# Side-chain replacements in a minibinder against a DUF5666 domain

The starting design is an 82-residue helical minibinder directed at a DUF5666 domain-containing protein from Bacteroidota.

Target sequence: MSSPVSNRLQYDGHEKRIFQINASMSVRGNNTGSFFAFFIVKNGNSASSLDETATLMRINTTADITPVSITGTVSLNPGDFIEIWGQRVSGSGTTNLSIFSLNMSIN

Starting design: NPNSPAAVAARLERLRNFRRVRYALRRMLRARAGENTPEMREARRRFREFERLLRAAGLPPSNRQLQELERAAVATQELLFQ

Predicted structure:
């Protein structure tokens, strides 16, 4: 199951544009050995994910805070928004992630 | 019930995630294309198996297909993440 880990960043311009996305965050998980994918999703629909932005992370220890960087390009219409989503790739059970120092921009 | 709409949707979502994983793994392997260690050669072999499984997966994939995909992805990831 995937879900958003960031607030929405909305484009409020007047015409369709292509943007570069730059995002960074620091992540800590509550169990070890899990792999997570983080990626950009447009308009809250997992089927509209920007799969080429996917970045993998392994939770090595529950004490470690691991940096994650996501970059890519996206075409946005006025009113479109983007989010960072996270999804467990492997491992069992529920994993809670703590997200720190999240920065996301389009230009 | 493995054929409920929710169970089918869950399997489709897992398959979508493996497509995202493929992009990430390919990017990591391309960034290390000049490395010819035994570990990197094995990671490339495991990644090719992962891609084969991904092409063979049904819509929706069976649970067995998803388990195979997970194992291949994990094997590749473990070699890349050391």
């Amino acid at each position: 199951m995937s879900s958003p880990v960031s607030n929405r960043l909305q484009y409020d311009g007047h015409e369709k544009r292509i943007f570069q996305i730059n995002a960074s965050m620091s992540v800590r998980g509550n169990n070890t050995g899990s792999f997570f994918a983080f990626f950009i999703v447009k308009n809250g629909n997992s089927a509209s994910s920007l799969d080429e932005t996917a970045t993998l992370m392994r939770i090595n220890t529950t004490a470690d805070i691991t940096p994650v960087s996501i970059t890519g390009t996206v075409s946005l219409n006025p009113g479109d928004f983007i989010e960072i989503w996270g999804q467990r790739v492997s491992g069992s059970g529920t994993t809670n992630l703590s997200i720190f120092s999240l920065n996301m921009s389009i230009n | 019930n493995p054929n409920s709409p929710a169970a089918v949707a869950a399997r489709l979502e897992r398959l979508r995630n493996f497509r995202r994983v493929r992009y990430a793994l390919r990017r990591m392997l391309r960034a290390r294309a000049g490395e010819n260690t035994p570990e990197m050669r094995e990671a490339r072999r495991r990644f090719r198996e992962f891609e084969r499984l991904l092409r063979a997966a049904g819509l929706p994939p069976s649970n067995r297909q998803l388990q195979e995909l997970e194992r291949a992805a994990v094997a590749t990831q473990e070699l890349l993440f050391q």

Helices 1 and 3 of the binder lie against the target's strands and neighboring loops. Helix 1 runs from a polar region around target Ser46 and Asp51 to a nonpolar patch formed by Leu56 and Val89. Helix 3 meets the same patch and extends over target Phe35 and Arg58.

All structures are computed, and the binding outcomes are predictions drawn from them, not measurements. Each design is compared with the parent, the best design up to that point.

## Helix 2 and the middle of helix 1

A56G seems, in the prediction, to hurt binding. Binder position 56, in helix 2, has no lasting contact with the target as either residue, so the contacts do not explain the loss. Glycine favors helices less than alanine does and may loosen the binder's fold.

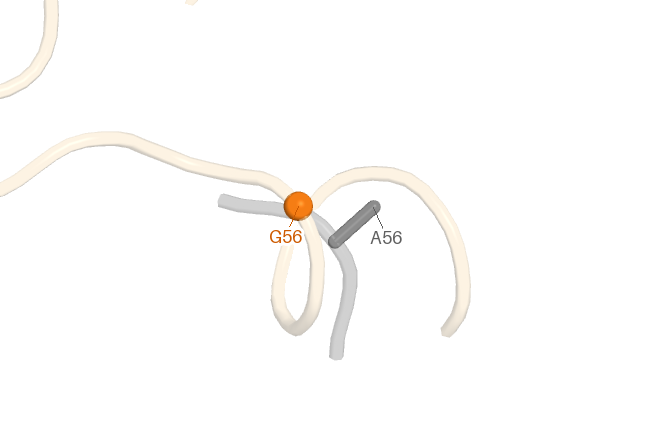
A56G, with no target residue near enough to draw; close-ups show the old side chain in gray, the new one in orange and target residues in blue. Dashes in these pictures mark polar contacts in a single prediction; a bond that most other predictions lack is treated as absent in the text.

The computed verdict on R20Y is strongly detrimental. In the parent, binder Arg20 rests against target Phe39, forms a salt bridge with Asp51, and hydrogen-bonds to Ser49, Gln87 and the backbone of Ser46. The variant cannot be placed reliably on the target, probably because a neutral, rigid ring cannot reproduce this network.

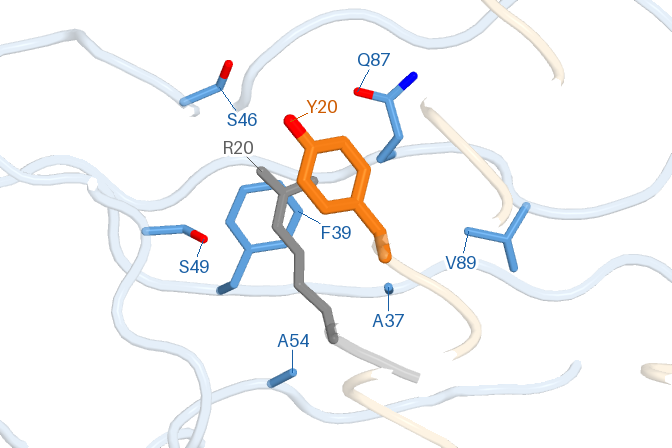
R20Y with target Phe39, Ser46, Ser49 and Gln87.

The binder bearing Y23V, M28S and E78A is predicted to stick to the target less well than the parent. Val23 still meets target Asp51 and Glu52, but Ser28 gives up a marginal contact with Leu56, and Ala78 loses the salt bridge to Arg58 and the contact with Phe35. Binder Glu13 also loses its hydrogen bond to Ser46, and Phe81 its contact with Arg58. The missing salt bridge is a plausible cause, though it is not tested alone.

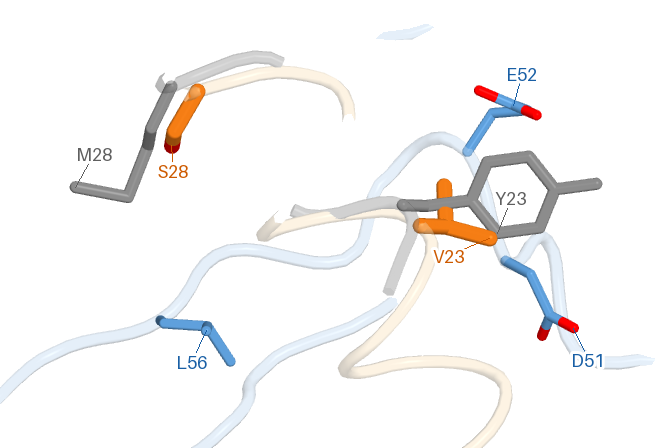
Y23V and M28S with target Asp51, Glu52 and Leu56.

For this binder, Y23F is predicted to be binding-neutral. Phenylalanine lies against target Asp51 and Glu52 just as tyrosine does, which suggests that the hydroxyl adds little. The parent keeps Tyr23.

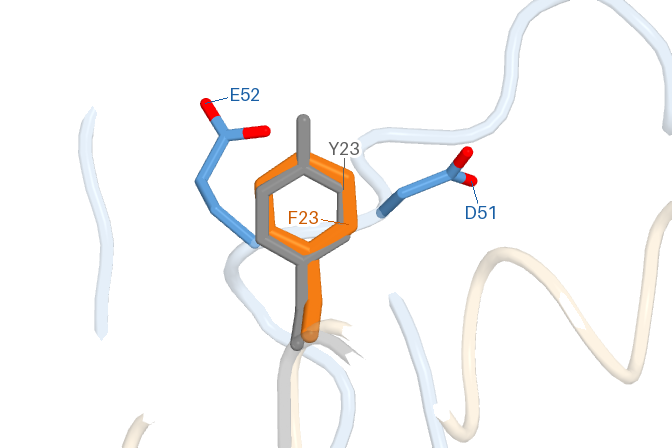
Y23F with target Asp51 and Glu52.

## The faces of helices 1 and 3

Predicted affinity following R14A, E70R and E78A turns out much lower. Binder position 14 has no stable target contact before or after. Glu70 sits against target Ser90, whereas Arg70 only grazes Val89. Ala78 again forfeits the salt bridge to Arg58, and binder Phe81 loses contact with Met57. Removing both glutamates may leave helix 3 poorly matched to a surface bearing Arg58, but the individual effects cannot be separated.

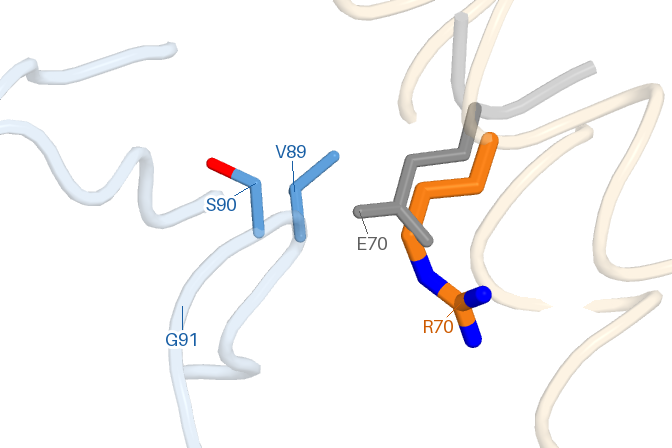
E70R with target Val89, Ser90 and Gly91.

The design with R14F, A24L and L25F is modelled as a far weaker binder than the parent, and has no dependable bound position. In the parent, binder Ala24 fits against target Ala54 and Leu56, and Leu25 also touches Leu56. Enlarging both may hold the helix away from the strand, although the replacement at position 14 could also contribute.

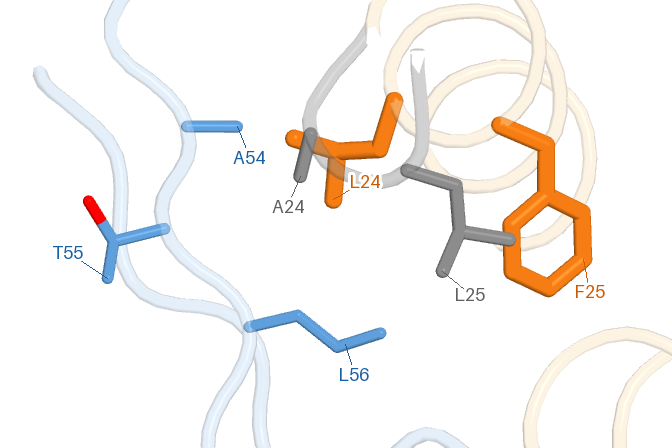
A24L and L25F with target Ala54, Thr55 and Leu56.

Together, F18Y, V21A and R27H seem to hurt predicted binding badly. The parent's Phe18 only brushes target Val89, but Val21 contacts both Leu56 and Val89, and Arg27 hydrogen-bonds to the backbone of Glu52 and Ala54. The variant's placement is uncertain. Alanine would cover less of the nonpolar patch, and histidine may be too short to reach that backbone.

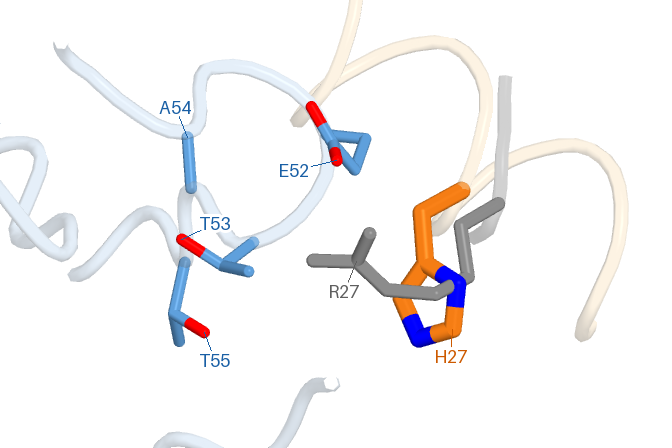
R27H with target Glu52, Thr53, Ala54 and Thr55.

R16Q, L25D and E70P are jointly computed to be highly detrimental, with no trustworthy complex. The original residues touch target Ala47, Leu56 and Ser90, respectively. Aspartate would put a charge beside nonpolar Leu56, and proline could distort helix 3; either might account for the loss.

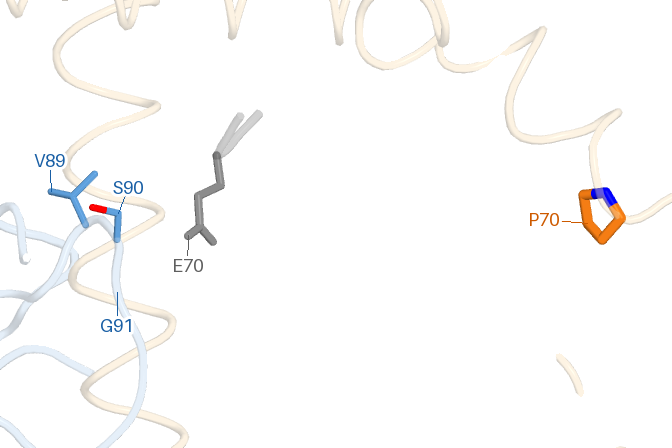
E70P, laid onto the parent's pose, with target Val89, Ser90 and Gly91.

The binder bearing R16S, A24T and E70N is expected to stick far less well than the parent. No reliable arrangement emerges, so its contacts are unknown. Threonine adds a branched, polar group where binder Ala24 fits against target Ala54 and Leu56, while the shorter residues at 16 and 70 may fall short of Ala47 and Ser90. Crowding at position 24 would agree with the design containing A24L, but neither isolates it.

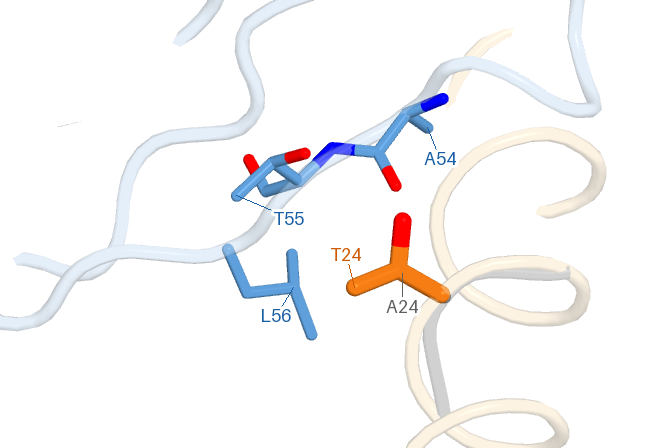
A24T, laid onto the parent's pose, with target Ala54, Thr55 and Leu56.

## Helix 1 near target Ser46 and Gln87

R20Q greatly hinders binding in the prediction, and leaves the binder without a well-defined position. Glutamine can form hydrogen bonds, but it is shorter than arginine and cannot make the salt bridge to target Asp51. Taken with R20Y, this suggests that the site needs arginine's charge and reach, and that a polar group alone is insufficient.

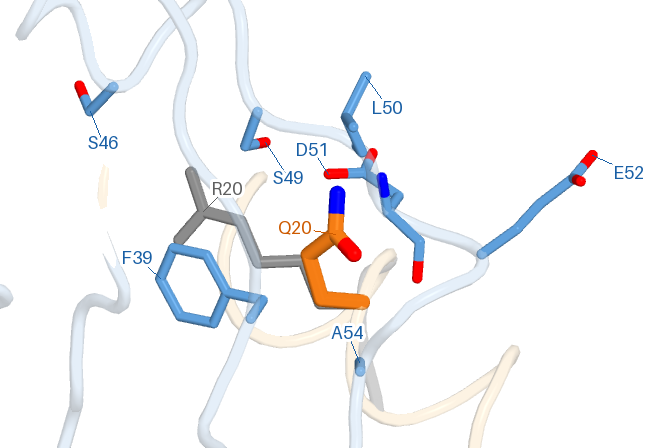
R20Q, laid onto the parent's pose, with target Phe39, Ser46, Ser49 and Asp51.

Computed affinity following A7G, N17L and S62T turns out higher. Binder positions 7 and 62 stay out of steady contact, while Leu17 keeps asparagine's contact with target Gln87 and also reaches Val89. Binder Arg14 now hydrogen-bonds to the backbone of Arg88 and Val89, and Arg20 gains a bond to the Ser46 side chain. Leucine's nonpolar fit against Val89 is the likeliest explanation, though it is not isolated. All three replacements pass into the new parent.

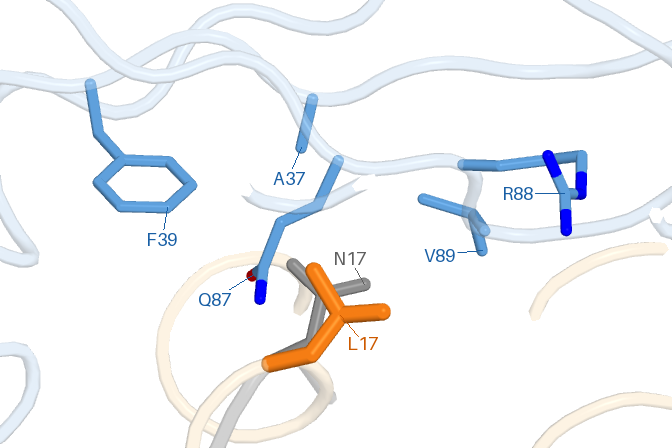
N17L with target Ala37, Phe39, Gln87, Arg88 and Val89.

As a variant of this parent, the design with R16V, F18Y and R20Y is a much weaker predicted binder, with no credible docking. It removes binder Arg16, which here touches target Ala47 and hydrogen-bonds to Ser46, and adds a hydroxyl to Phe18 near Val89. Because R20Y was severely unfavorable alone, disruption of the Arg20 network may be explanation enough.

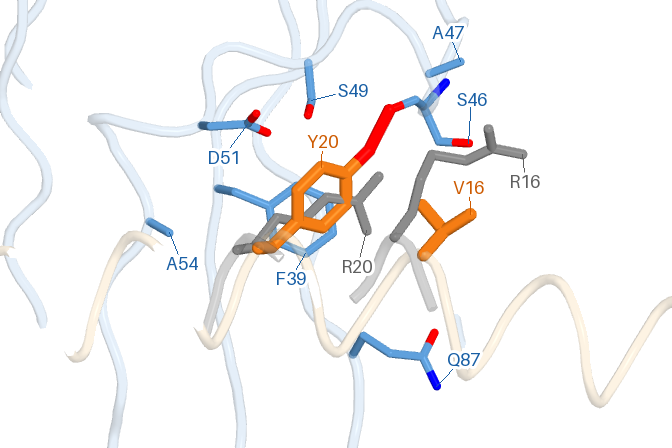
R20Y and R16V with target Phe39, Ser46, Ala47, Asp51 and Gln87.

## Helix 3 near target Phe35

T76V seems not to matter for predicted binding. The two side chains are similar in shape, and neither makes a persistent contact with the target from this position in helix 3. The parent retains Thr76.

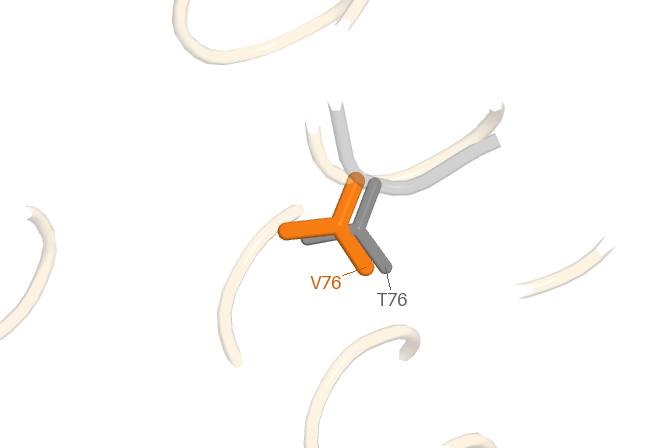
T76V, with no target residue near enough to draw.

The computed verdict on Q77A is inconsequential. Binder Gln77 touches target Phe35 and Leu56; alanine keeps only Phe35, while binder Ala24 picks up a contact with Thr55. The polar end of glutamine apparently gains little from these nonpolar neighbors. The replacement is not carried forward.

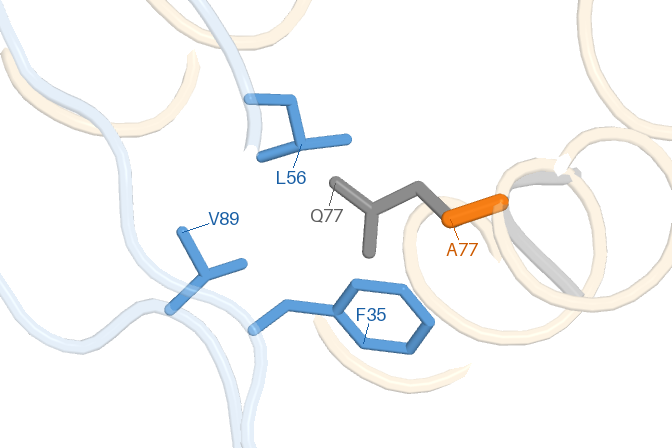
Q77A with target Phe35, Leu56 and Val89.

## Around target Leu56 and Val89, and the Ser46 loop

The binder bearing L17F, R22H and E70Q is predicted to stick much less well than the parent. Phe17 actually touches more of the target, adding Ala37, Phe39 and Arg88. However, binder Arg20, while now leaning on Ser49, loses its hydrogen bonds to Gln87 and the Ser46 side chain, and Arg16 loses its bond to Ser46. Gln70 only skims Val89 and Ser90, and position 22 remains out of contact. The ring may crowd the Arg20 network, though the change at 70 could share responsibility.

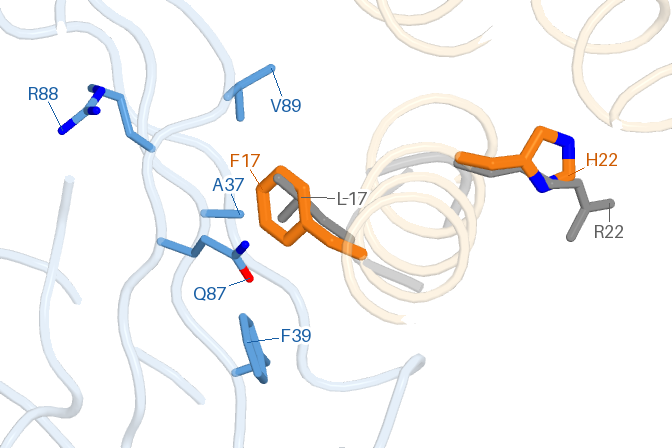
L17F and R22H with target Ala37, Phe39, Gln87, Arg88 and Val89.

For this binder, R14K, L17M and R27E together hinder predicted binding severely. Met17 preserves leucine's contacts, but Lys14 loses the hydrogen bonds to the backbone of target Arg88 and Val89, and Glu27 loses those to Glu52 and Ala54. Binder Arg16 and Arg20 also give up bonds to Ser46. Glutamate cannot donate hydrogen bonds to backbone carbonyls and may be repelled by target Glu52, so the lost arginines are the more likely cause.

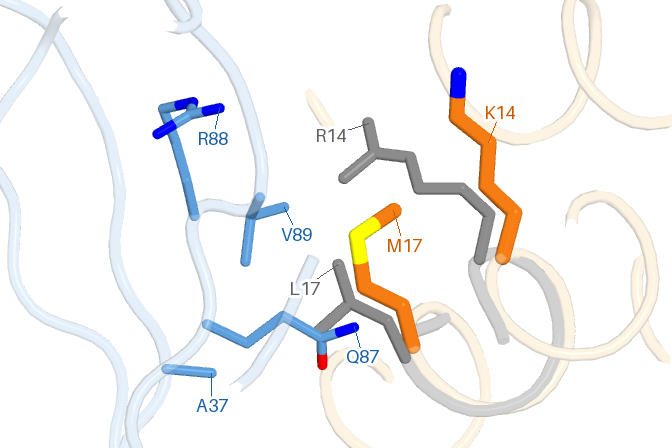
L17M and R14K with target Ala37, Gln87, Arg88 and Val89.

Modelled affinity following V21S turns out far lower. Binder Val21 sits firmly against target Leu56 and Val89, whereas serine scarcely reaches either, and Arg20 loses a hydrogen bond to Ser46. A small polar residue probably leaves the patch poorly covered and the neighboring arginine less well positioned.

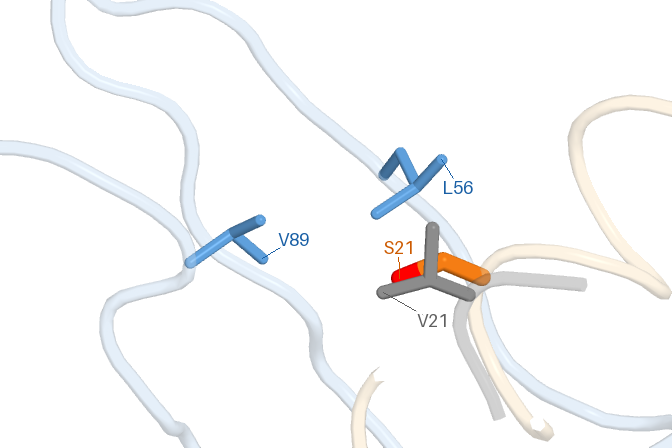
V21S with target Leu56 and Val89.

As a variant of the parent, Q77M is predicted to be a stronger binder. Methionine keeps glutamine's contacts with target Phe35 and Leu56 and extends to Val89. Since alanine merely matches glutamine, the gain appears to require both length and nonpolar character. Met77 is carried forward.

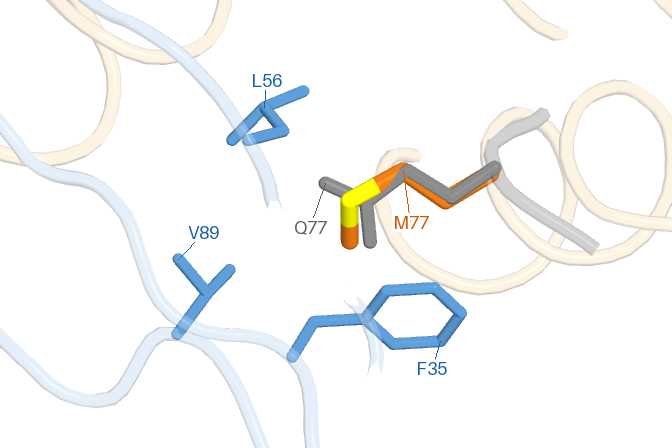
Q77M with target Phe35, Leu56 and Val89.

R16K seems to make no real difference to computed binding. Lysine gives up arginine's hydrogen bond to target Ser46 and has only a glancing contact with Ser46 and Ala47. Those interactions therefore appear dispensable, at least when the positive charge is kept. Arg16 stays in the parent.

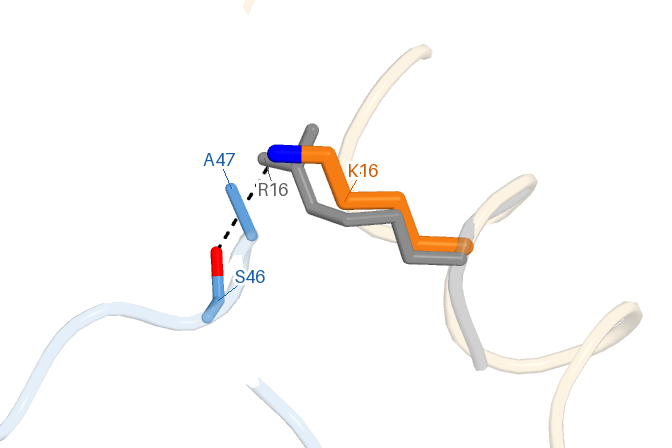
R16K with target Ser46 and Ala47.

## The interface as a whole

The best design combines A7G, N17L, S62T and Q77M. It has a confidently modelled interface and is predicted to bind far better than the starting design.

Final design: NPNSPAGVAARLERLRLFRRVRYALRRMLRARAGENTPEMREARRRFREFERLLRAAGLPPTNRQLQELERAAVATMELLFQ

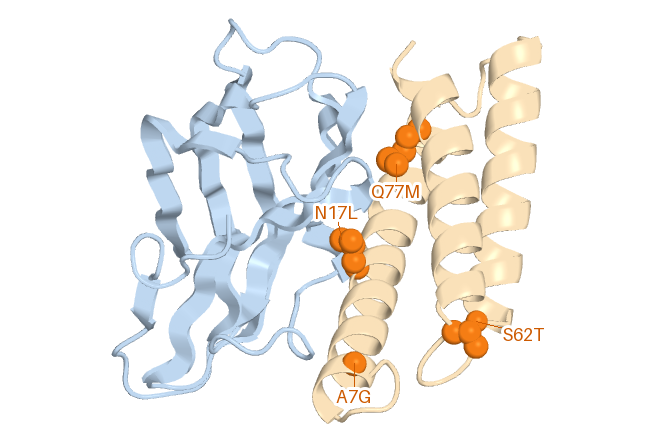
The final complex, with the target in pale blue, the binder in pale orange and side chains that differ from the start as orange spheres.

The predictions favor a binder that pairs a charged anchor with close nonpolar coverage. Single replacements support arginine at binder position 20, engaging target Asp51, Ser46, Ser49 and Gln87; a nonpolar residue such as valine at 21, over Leu56 and Val89; and methionine at 77, spanning Phe35, Leu56 and Val89.

Combined replacements suggest, less firmly, leucine at binder position 17, a small residue at 24, arginines at 14 and 27 to bond with the target backbone, and glutamates at 70 and 78, the latter paired with target Arg58. Binder Leu25 and Phe81, the second never varied, complete the cover of target Leu56. Positions 16, 23 and 76 tolerate conservative changes.

The predictions disfavor neutral substitutes for Arg20, a small polar residue at 21 and glycine at binder position 56. They also suggest avoiding extra bulk at 17 or 24, since touching more of the target need not help when established hydrogen bonds are lost.